# Design review: a minibinder against a cysteine hydrolase

The starting design was a 68-residue minibinder, two helices joined by a loop, modelled against a cysteine hydrolase from Pseudomonadota. All structures and outcomes described here were predicted by computation, and none was measured.

Target sequence: MITLHGKTVRQTLEEVLVPESIALVAIDIQNDFFEAEGVFAQAGRDMSLAQAHLPNMRRFIAEWQSMDLLTVFVRQITLPDGRGDSPAWLRLKVRDGKSPSYTLEGSWGARFCDGIEPREKDPIIEKLRPDAFLGTSLDMILKANGIDSVVLIGANTEGCVESSVRSCAHHDYYTVVAEDAVASSNVQFHAASLVFMKNRFLVAPSTRILDTLKANLEQ

Starting binder: GGGSGDEDEAEKAEARKDIKLLEEFAAILEKEIAENTNPSNKMMIKEIKIARVAEAKDVIARLERKLQ

Modelled complex:
Amino acid sequence: MITLHGKTVRQTLEEVLVPESIALVAIDIQNDFFEAEGVFAQAGRDMSLAQAHLPNMRRFIAEWQSMDLLTVFVRQITLPDGRGDSPAWLRLKVRDGKSPSYTLEGSWGARFCDGIEPREKDPIIEKLRPDAFLGTSLDMILKANGIDSVVLIGANTEGCVESSVRSCAHHDYYTVVAEDAVASSNVQFHAASLVFMKNRFLVAPSTRILDTLKANLEQ
Amino acid sequence: GGGSGDEDEAEKAEARKDIKLLEEFAAILEKEIAENTNPSNKMMIKEIKIARVAEAKDVIARLERKLQ
């Protein structure tokens, strides 16, 4: 810990992982992005990393919930008939004259994966863009609960996760990524994204994050 | 930093690994930019690929300074 401009600045993972003011934000752990019957798999994407890391995400969420710490679940929703998609956003999505149809509102593809279990008290945030903060109540919920540190998990590492991590930091949160609880259908982009993120943010194994929080709770 | 020799060696080994990962990532995108194709990520347009290559080169340069 150091003092700059009369403010205490946390420096290490251990200093940032303060149970009294920390939240988990789980990004887009949804059937279309993870499951064999989902849109990504049916489009021929490589699902091996997503399938390998889904058990880690389940365990991480369950352990977080067992500590009775704030757990926020975020999912991407696509509204029917493009009602949530601007022309500028569609420019980024459209290939060969078609808009992708993943996570349609009300579909099985939009649901959380099996074993990803929000409790009744756990906030669920729906988003229309990769950034979990943009146009959502996420920042308000975190601020209302006195949160100053956030751990992010989910998919895709180089997409919605990385966008949300950068936005989280820009909303003045200490930002942490659980490196073995993020996944993508592109292994190379996943690996590069983790390097990009650890250049600016704390990136650590899920077991180290959980062990540190448990140790700090005993104090 | 001036950490222990083991700590410095671990940091340099990680930096070399990360440089290699970013060089491979940039090469994939540079080929896609040149060919105007999206085989690695159907959602990433050319402008985003160009920006990601620039970011990768910047991070590589930062990591290379750690190896000095």

The binder's first helix laid L21, L22, F25 and L29 along a hydrophobic strip formed by target F189, A191, A192, V195 and F196, while binder E14 and D18 paired with target K198. The second helix also covered F196, with binder R52 and E55 forming salt bridges to target E162 and R166. The loop reached target K93, N186 and F189.

Each step made one or two swaps in the incumbent, the best binder so far, and was judged against it.

## Step 1

The swap was I to T at position 45, a loop site that grazed target R91 and L92. Predicted binding was essentially unchanged, and the incumbent stayed. Threonine kept the same faint contacts. Binder K42 and M43 gained contacts with target R95 and W89, to no net benefit.

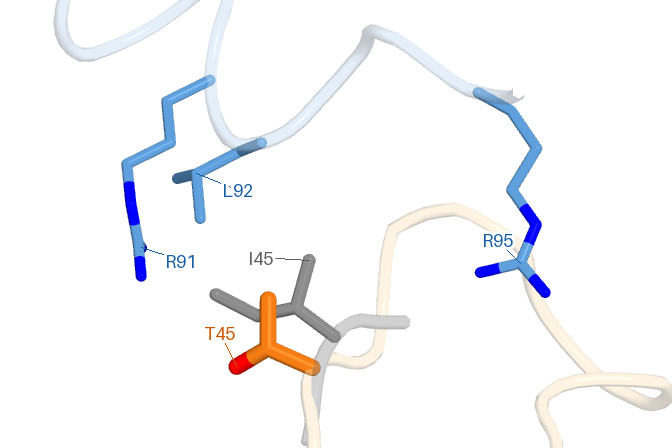
I to T at position 45 near target R91, L92 and R95, with the old side chain gray, the new one orange and target residues blue. Throughout, dashed lines are the polar contacts of just the one model drawn; the description keeps to bonds found in a majority of the models.

## Step 2

Two swaps came together: L to Y at position 29 and S to Q at position 40. In the first helix, L29 had rested against target F189, while loop residue S40 had a backbone hydrogen bond with target N186. The variant was predicted to bind far worse. It could not be placed reliably, and neither swap could be singled out from this step.

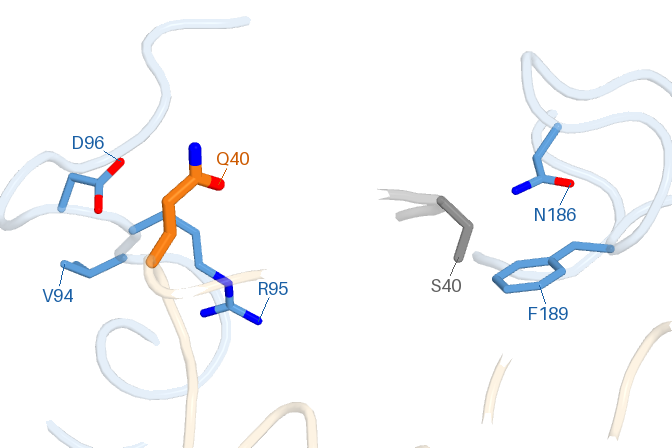
S to Q at position 40, overlaid on the earlier design's pose, near target R95, N186 and F189.

## Step 3

L to D at position 29 replaced the same leucine on target F189. Predicted binding was greatly reduced, with no dependable model of the complex. A short, charged side chain was probably a poor cover for an aromatic ring.

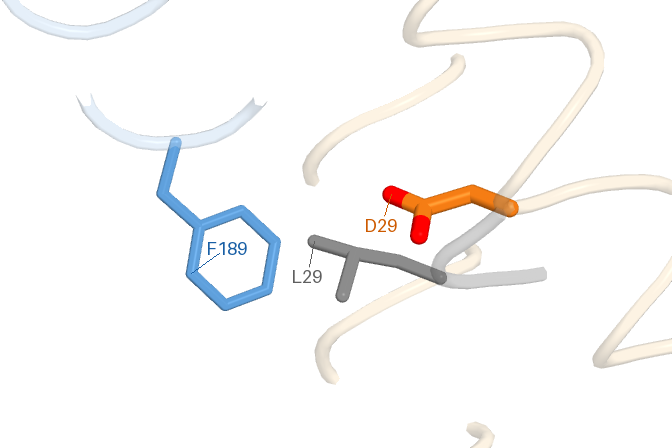
L to D at position 29, beside target F189.

## Step 4

The loop took S to H at position 40 and I to D at position 45. The serine had bonded with target N186, and the isoleucine had brushed target R91 and L92. The pair came out behind in the prediction. H40 lost the hydrogen bond, and D45 formed a salt bridge to R91 while binder E47 lost its own. The new charge pair may merely have replaced an old one.

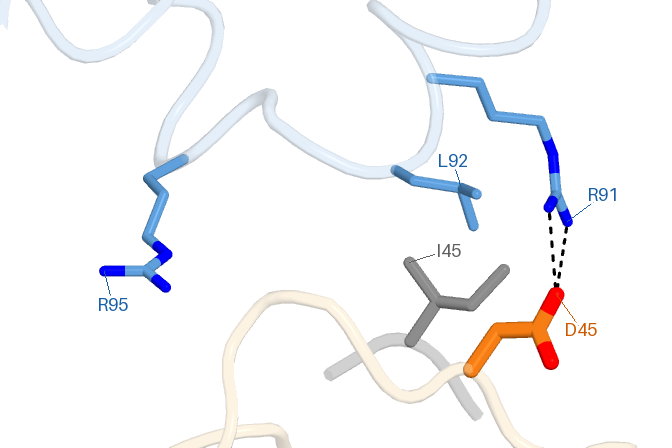
I to D at position 45, with target R91, L92 and R95.

## Step 5

E to S at position 55 changed a second-helix residue that paired with target R166 and lay against F196, close to the like charge of target E162. The variant was predicted to bind much more weakly and had no trustworthy placement. The salt bridge and packing likely mattered more than any repulsion.

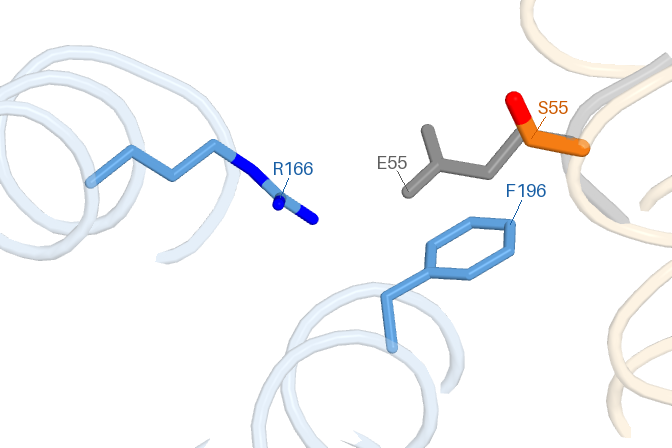
E to S at position 55, facing target R166 and F196.

## Step 6

N to L at position 41 altered a loop residue in marginal contact with target F189. Predicted binding fell sharply, leaving the binder's position uncertain. So faint a contact did not explain the loss, though asparagine may have supported the loop's shape.

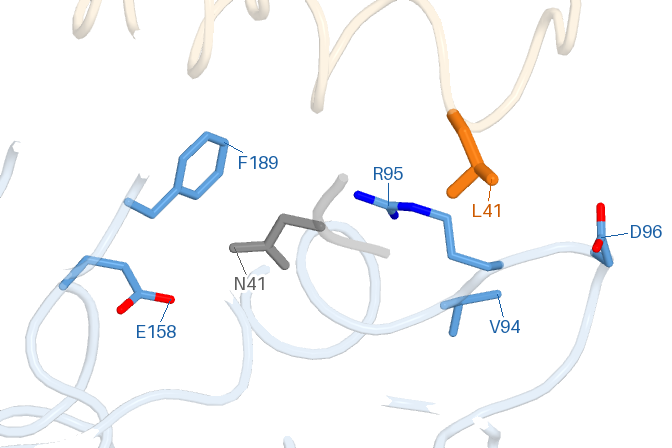
N to L at position 41, overlaid on the earlier design's pose, near target R95, E158 and F189.

## Step 7

The second helix received R to H at position 52 and V to A at position 59. R52 had paired with target E162, V59 had met target N199, and both had touched F196. This variant came out far behind in the prediction, without a reliable pose. The shorter side chains plausibly gave up charge pairing and packing, but their effects could not be separated.

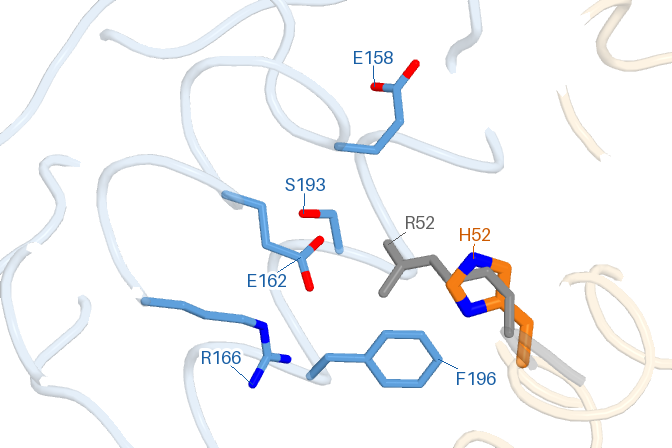
R to H at position 52, among target E162, R166 and F196.

## Step 8

L to Y at position 29 was now made alone, at the contact with target F189. Predicted binding was far worse, and no convincing complex emerged. This swap was therefore sufficient for a loss like that in step 2. Taken with the aspartate result, it suggested a need for a nonpolar side chain of moderate size.

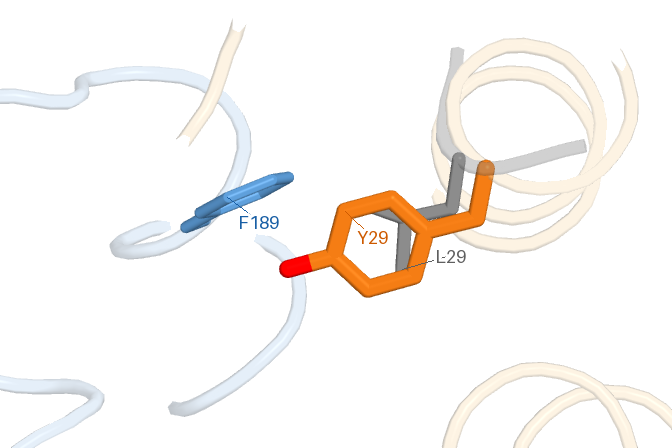
L to Y at position 29, next to target F189.

## Step 9

This step combined L to I at position 21, in the first helix, with I to M at position 48, in the second. L21 had contacted target A191, and I48 had skimmed target L92. Predicted binding improved, and the variant became the incumbent.

I21 reached target A192 and V195 as well as A191, while M48 remained at the edge of L92. Binder M44 lost its contact with target F189, and E47 its salt bridge to target R91. Fuller coverage of the hydrophobic strip may have outweighed these losses, although neither swap was tested alone.

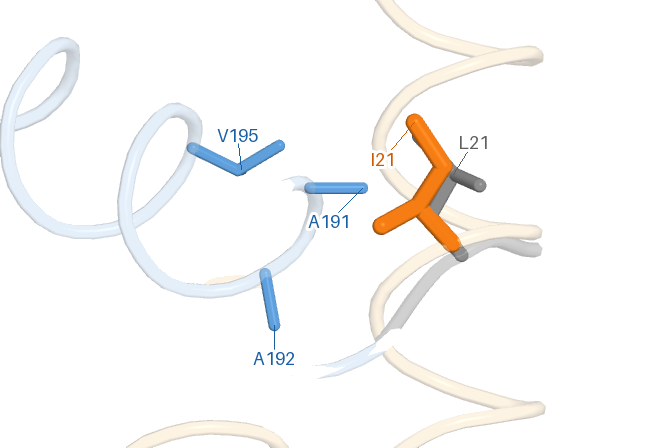
L to I at position 21, with target A191, A192 and V195.

## Step 10

E to I at position 55 replaced the glutamate that still engaged target R166 and F196. The variant was predicted to bind far more weakly, and its pose was unresolved. As with serine, the missing negative charge was a likely cause.

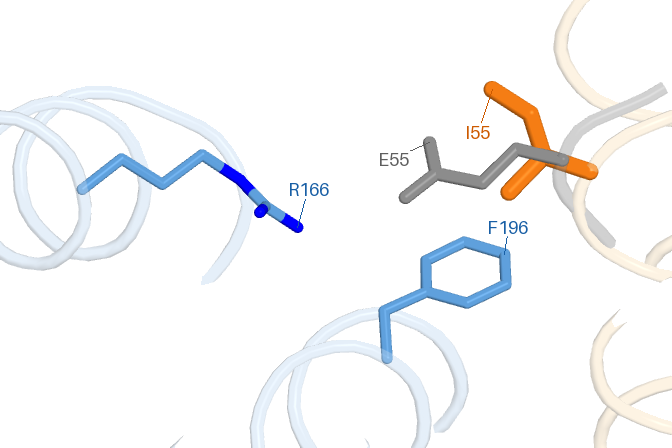
I in place of E at position 55, near target R166 and F196.

## Step 11

I to T at position 45 returned on the new incumbent, where the isoleucine only brushed target R91. This time the modelled interface improved, and the swap was carried forward. T45 lightly touched R91 and L92, and binder M44 regained target F189. The benefit may have been indirect, since in step 1 that M44 contact was already present.

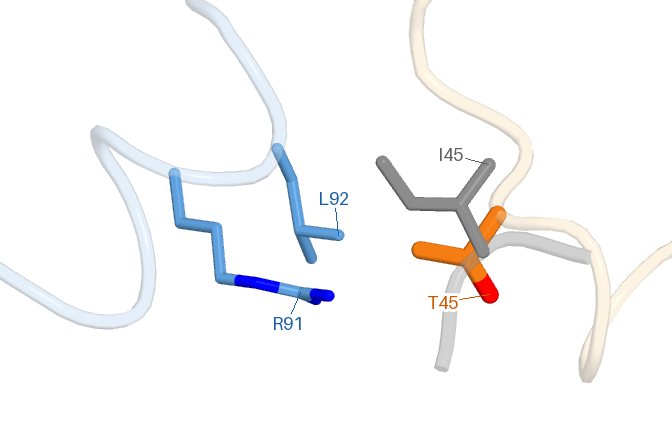
I to T at position 45, beside target R91 and L92.

## Step 12

K to S at position 42 replaced a loop lysine that lay against target R95 and formed a salt bridge with target D96. The variant was predicted to bind more tightly and took over as incumbent.

S42 made a backbone hydrogen bond with R95, and binder N41 gained hydrogen bonds to the same arginine. Binder I28 also reached target F189, while M43 left target L92. The smaller residue probably let the loop settle against R95, repaying the lost salt bridge.

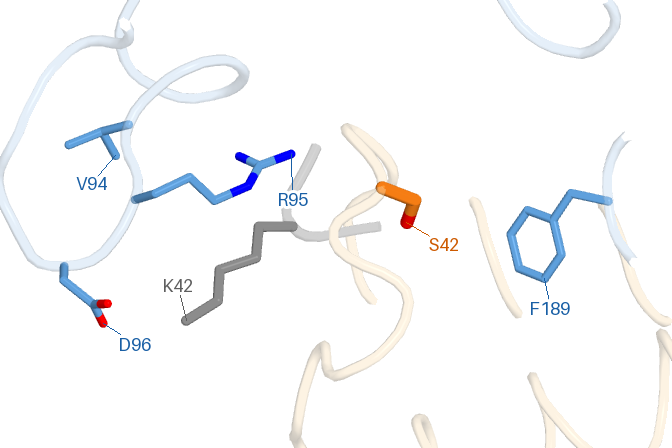
K to S at position 42, with target R95, D96 and F189.

## Step 13

The loop swaps were N to E at position 38 and M to V at position 44. N38 had grazed target R95, and M44 had leaned on target F189. The modelled interface deteriorated badly. Both new residues only skimmed R95, binder positions 40 and 44 lost F189, and N41 lost its hydrogen bonds. The loop seemed to have been unseated, though either swap could have been responsible.

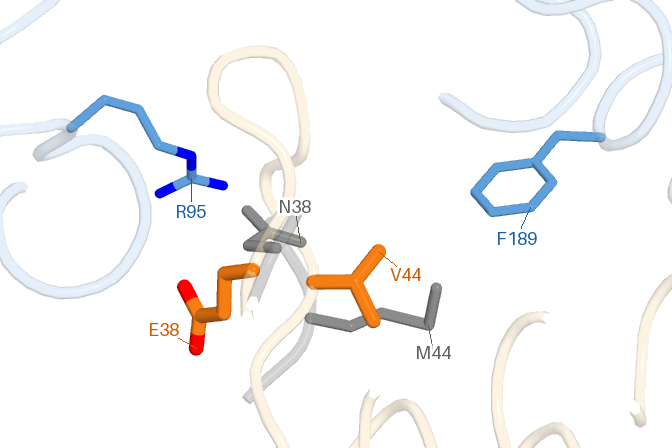
M to V at position 44 and N to E at position 38, near target R95 and F189.

## Step 14

I to A at position 28 was paired with E to F at position 55. I28, in the first helix, had covered target Q188 and F189, and E55 had engaged target R166 and F196. Predicted binding was much reduced. A28 kept only a trace of contact with Q188, and F55 met F196 without the salt bridge. Binder V59 and R62 also lost interactions with target N199. Both helices appeared to suffer, in unknown proportion.

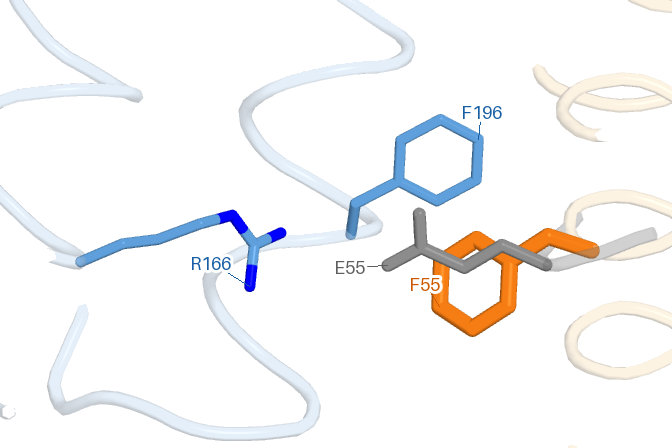
E to F at position 55, with target R166 and F196.

## Step 15

R to M at position 52 changed the arginine that bridged to target E162 and rested on F196, near the like charge of target R166. It came out far behind in the prediction. Methionine retained F196 but not the bridge. Binder E55 also lost its pairing with R166, and I28 and V59 lost packing contacts. The arginine's charge likely helped organize a network of alternating charges.

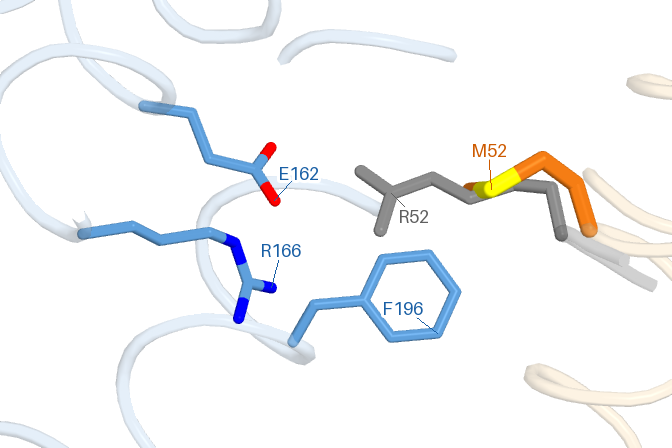
R to M at position 52, facing target E162, R166 and F196.

## Step 16

T to L at position 45 replaced the threonine at the fringe of target R91 and L92. The variant was predicted to bind worse, even though leucine made fuller contact with both. The contacts did not explain this result, but the loop may have preferred a small, neutral polar residue.

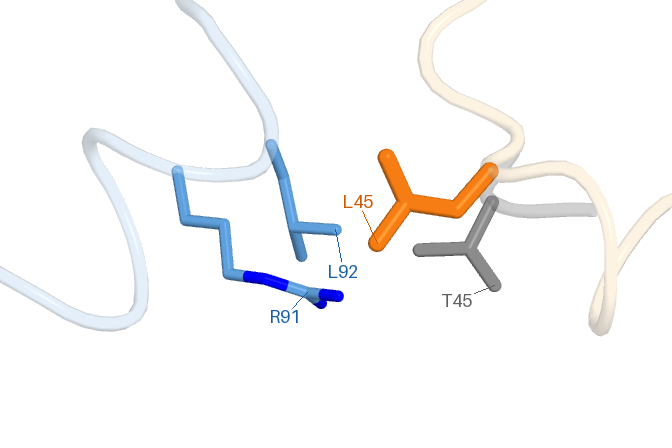
T to L at position 45, alongside target R91 and L92.

## Step 17

E to M at position 55 again replaced the partner of target R166 and F196. Predicted binding was reduced. M55 formed no salt bridge and scarcely reached F196, and binder V59 lost target N199. The drop was milder than with serine or isoleucine on earlier incumbents, perhaps because methionine is closer to glutamate in shape.

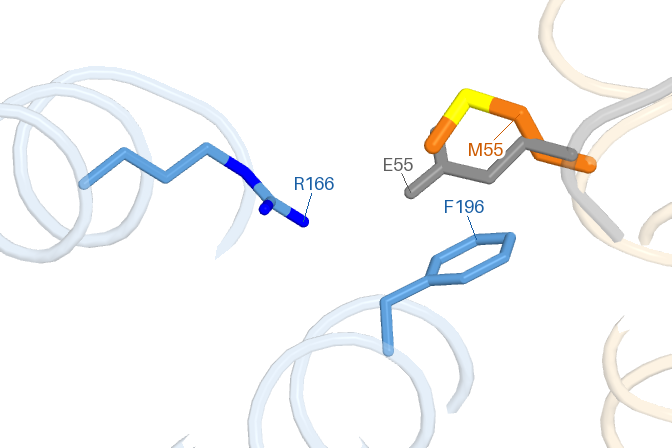
E to M at position 55, beside target R166 and F196.

## Step 18

The swaps were M to I at position 43, in the loop, and R to Q at position 62, in the second helix. M43 had touched target W89 and K93, and R62 had hydrogen-bonded to target N199. Predicted binding stayed about level, so the incumbent remained. I43 kept only W89, Q62 grazed N199, and binder N41 lost a hydrogen bond to target R95. Those lost contacts seemed dispensable, unless the swaps offset each other.

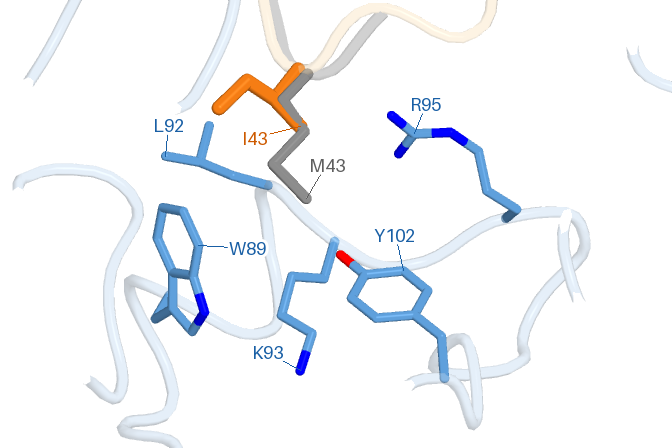
M to I at position 43, among target W89, L92 and K93.

## The best design and what the target wants

The best design came from step 12: GGGSGDEDEAEKAEARKDIKILEEFAAILEKEIAENTNPSNSMMTKEMKIARVAEAKDVIARLERKLQ

It carried L to I at position 21, K to S at position 42, I to T at position 45 and I to M at position 48. It was predicted to bind far better than the start, with a confidently modelled interface.

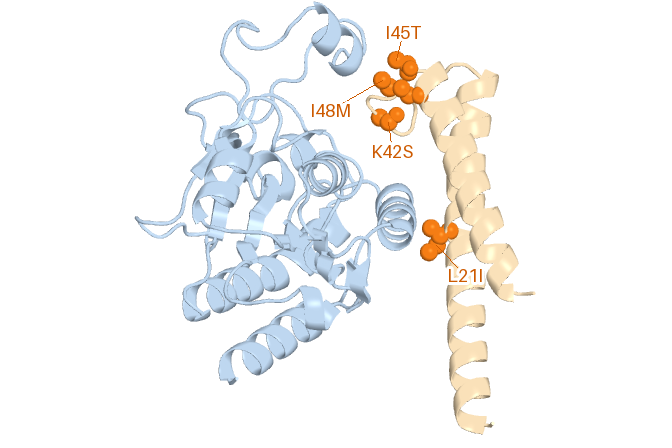
The final complex, with the target pale blue, the binder pale orange and side chains that differ from the start as orange spheres.

The predictions favor nonpolar coverage of the target strip from F189 to F196, supplied here by binder I21, L22, F25, I28, L29, M44, A56 and V59. Position 29 fared much better with leucine than with aspartate or tyrosine. Beside that strip, they favor arginine at 52 and glutamate at 55, opposite target E162 and R166, as every variant that replaced either fell behind. Binder E14 and D18 paired with target K198 in both the starting and final designs but were never varied.

In the loop, the predictions favor asparagine at 41 and serine at 42, next to target R95, and threonine at 45 once I21 and M48 are present. Positions 43 and 62 appear more tolerant. They argue against leucine at 41 or 45, and against trading either central salt bridge for hydrophobic bulk.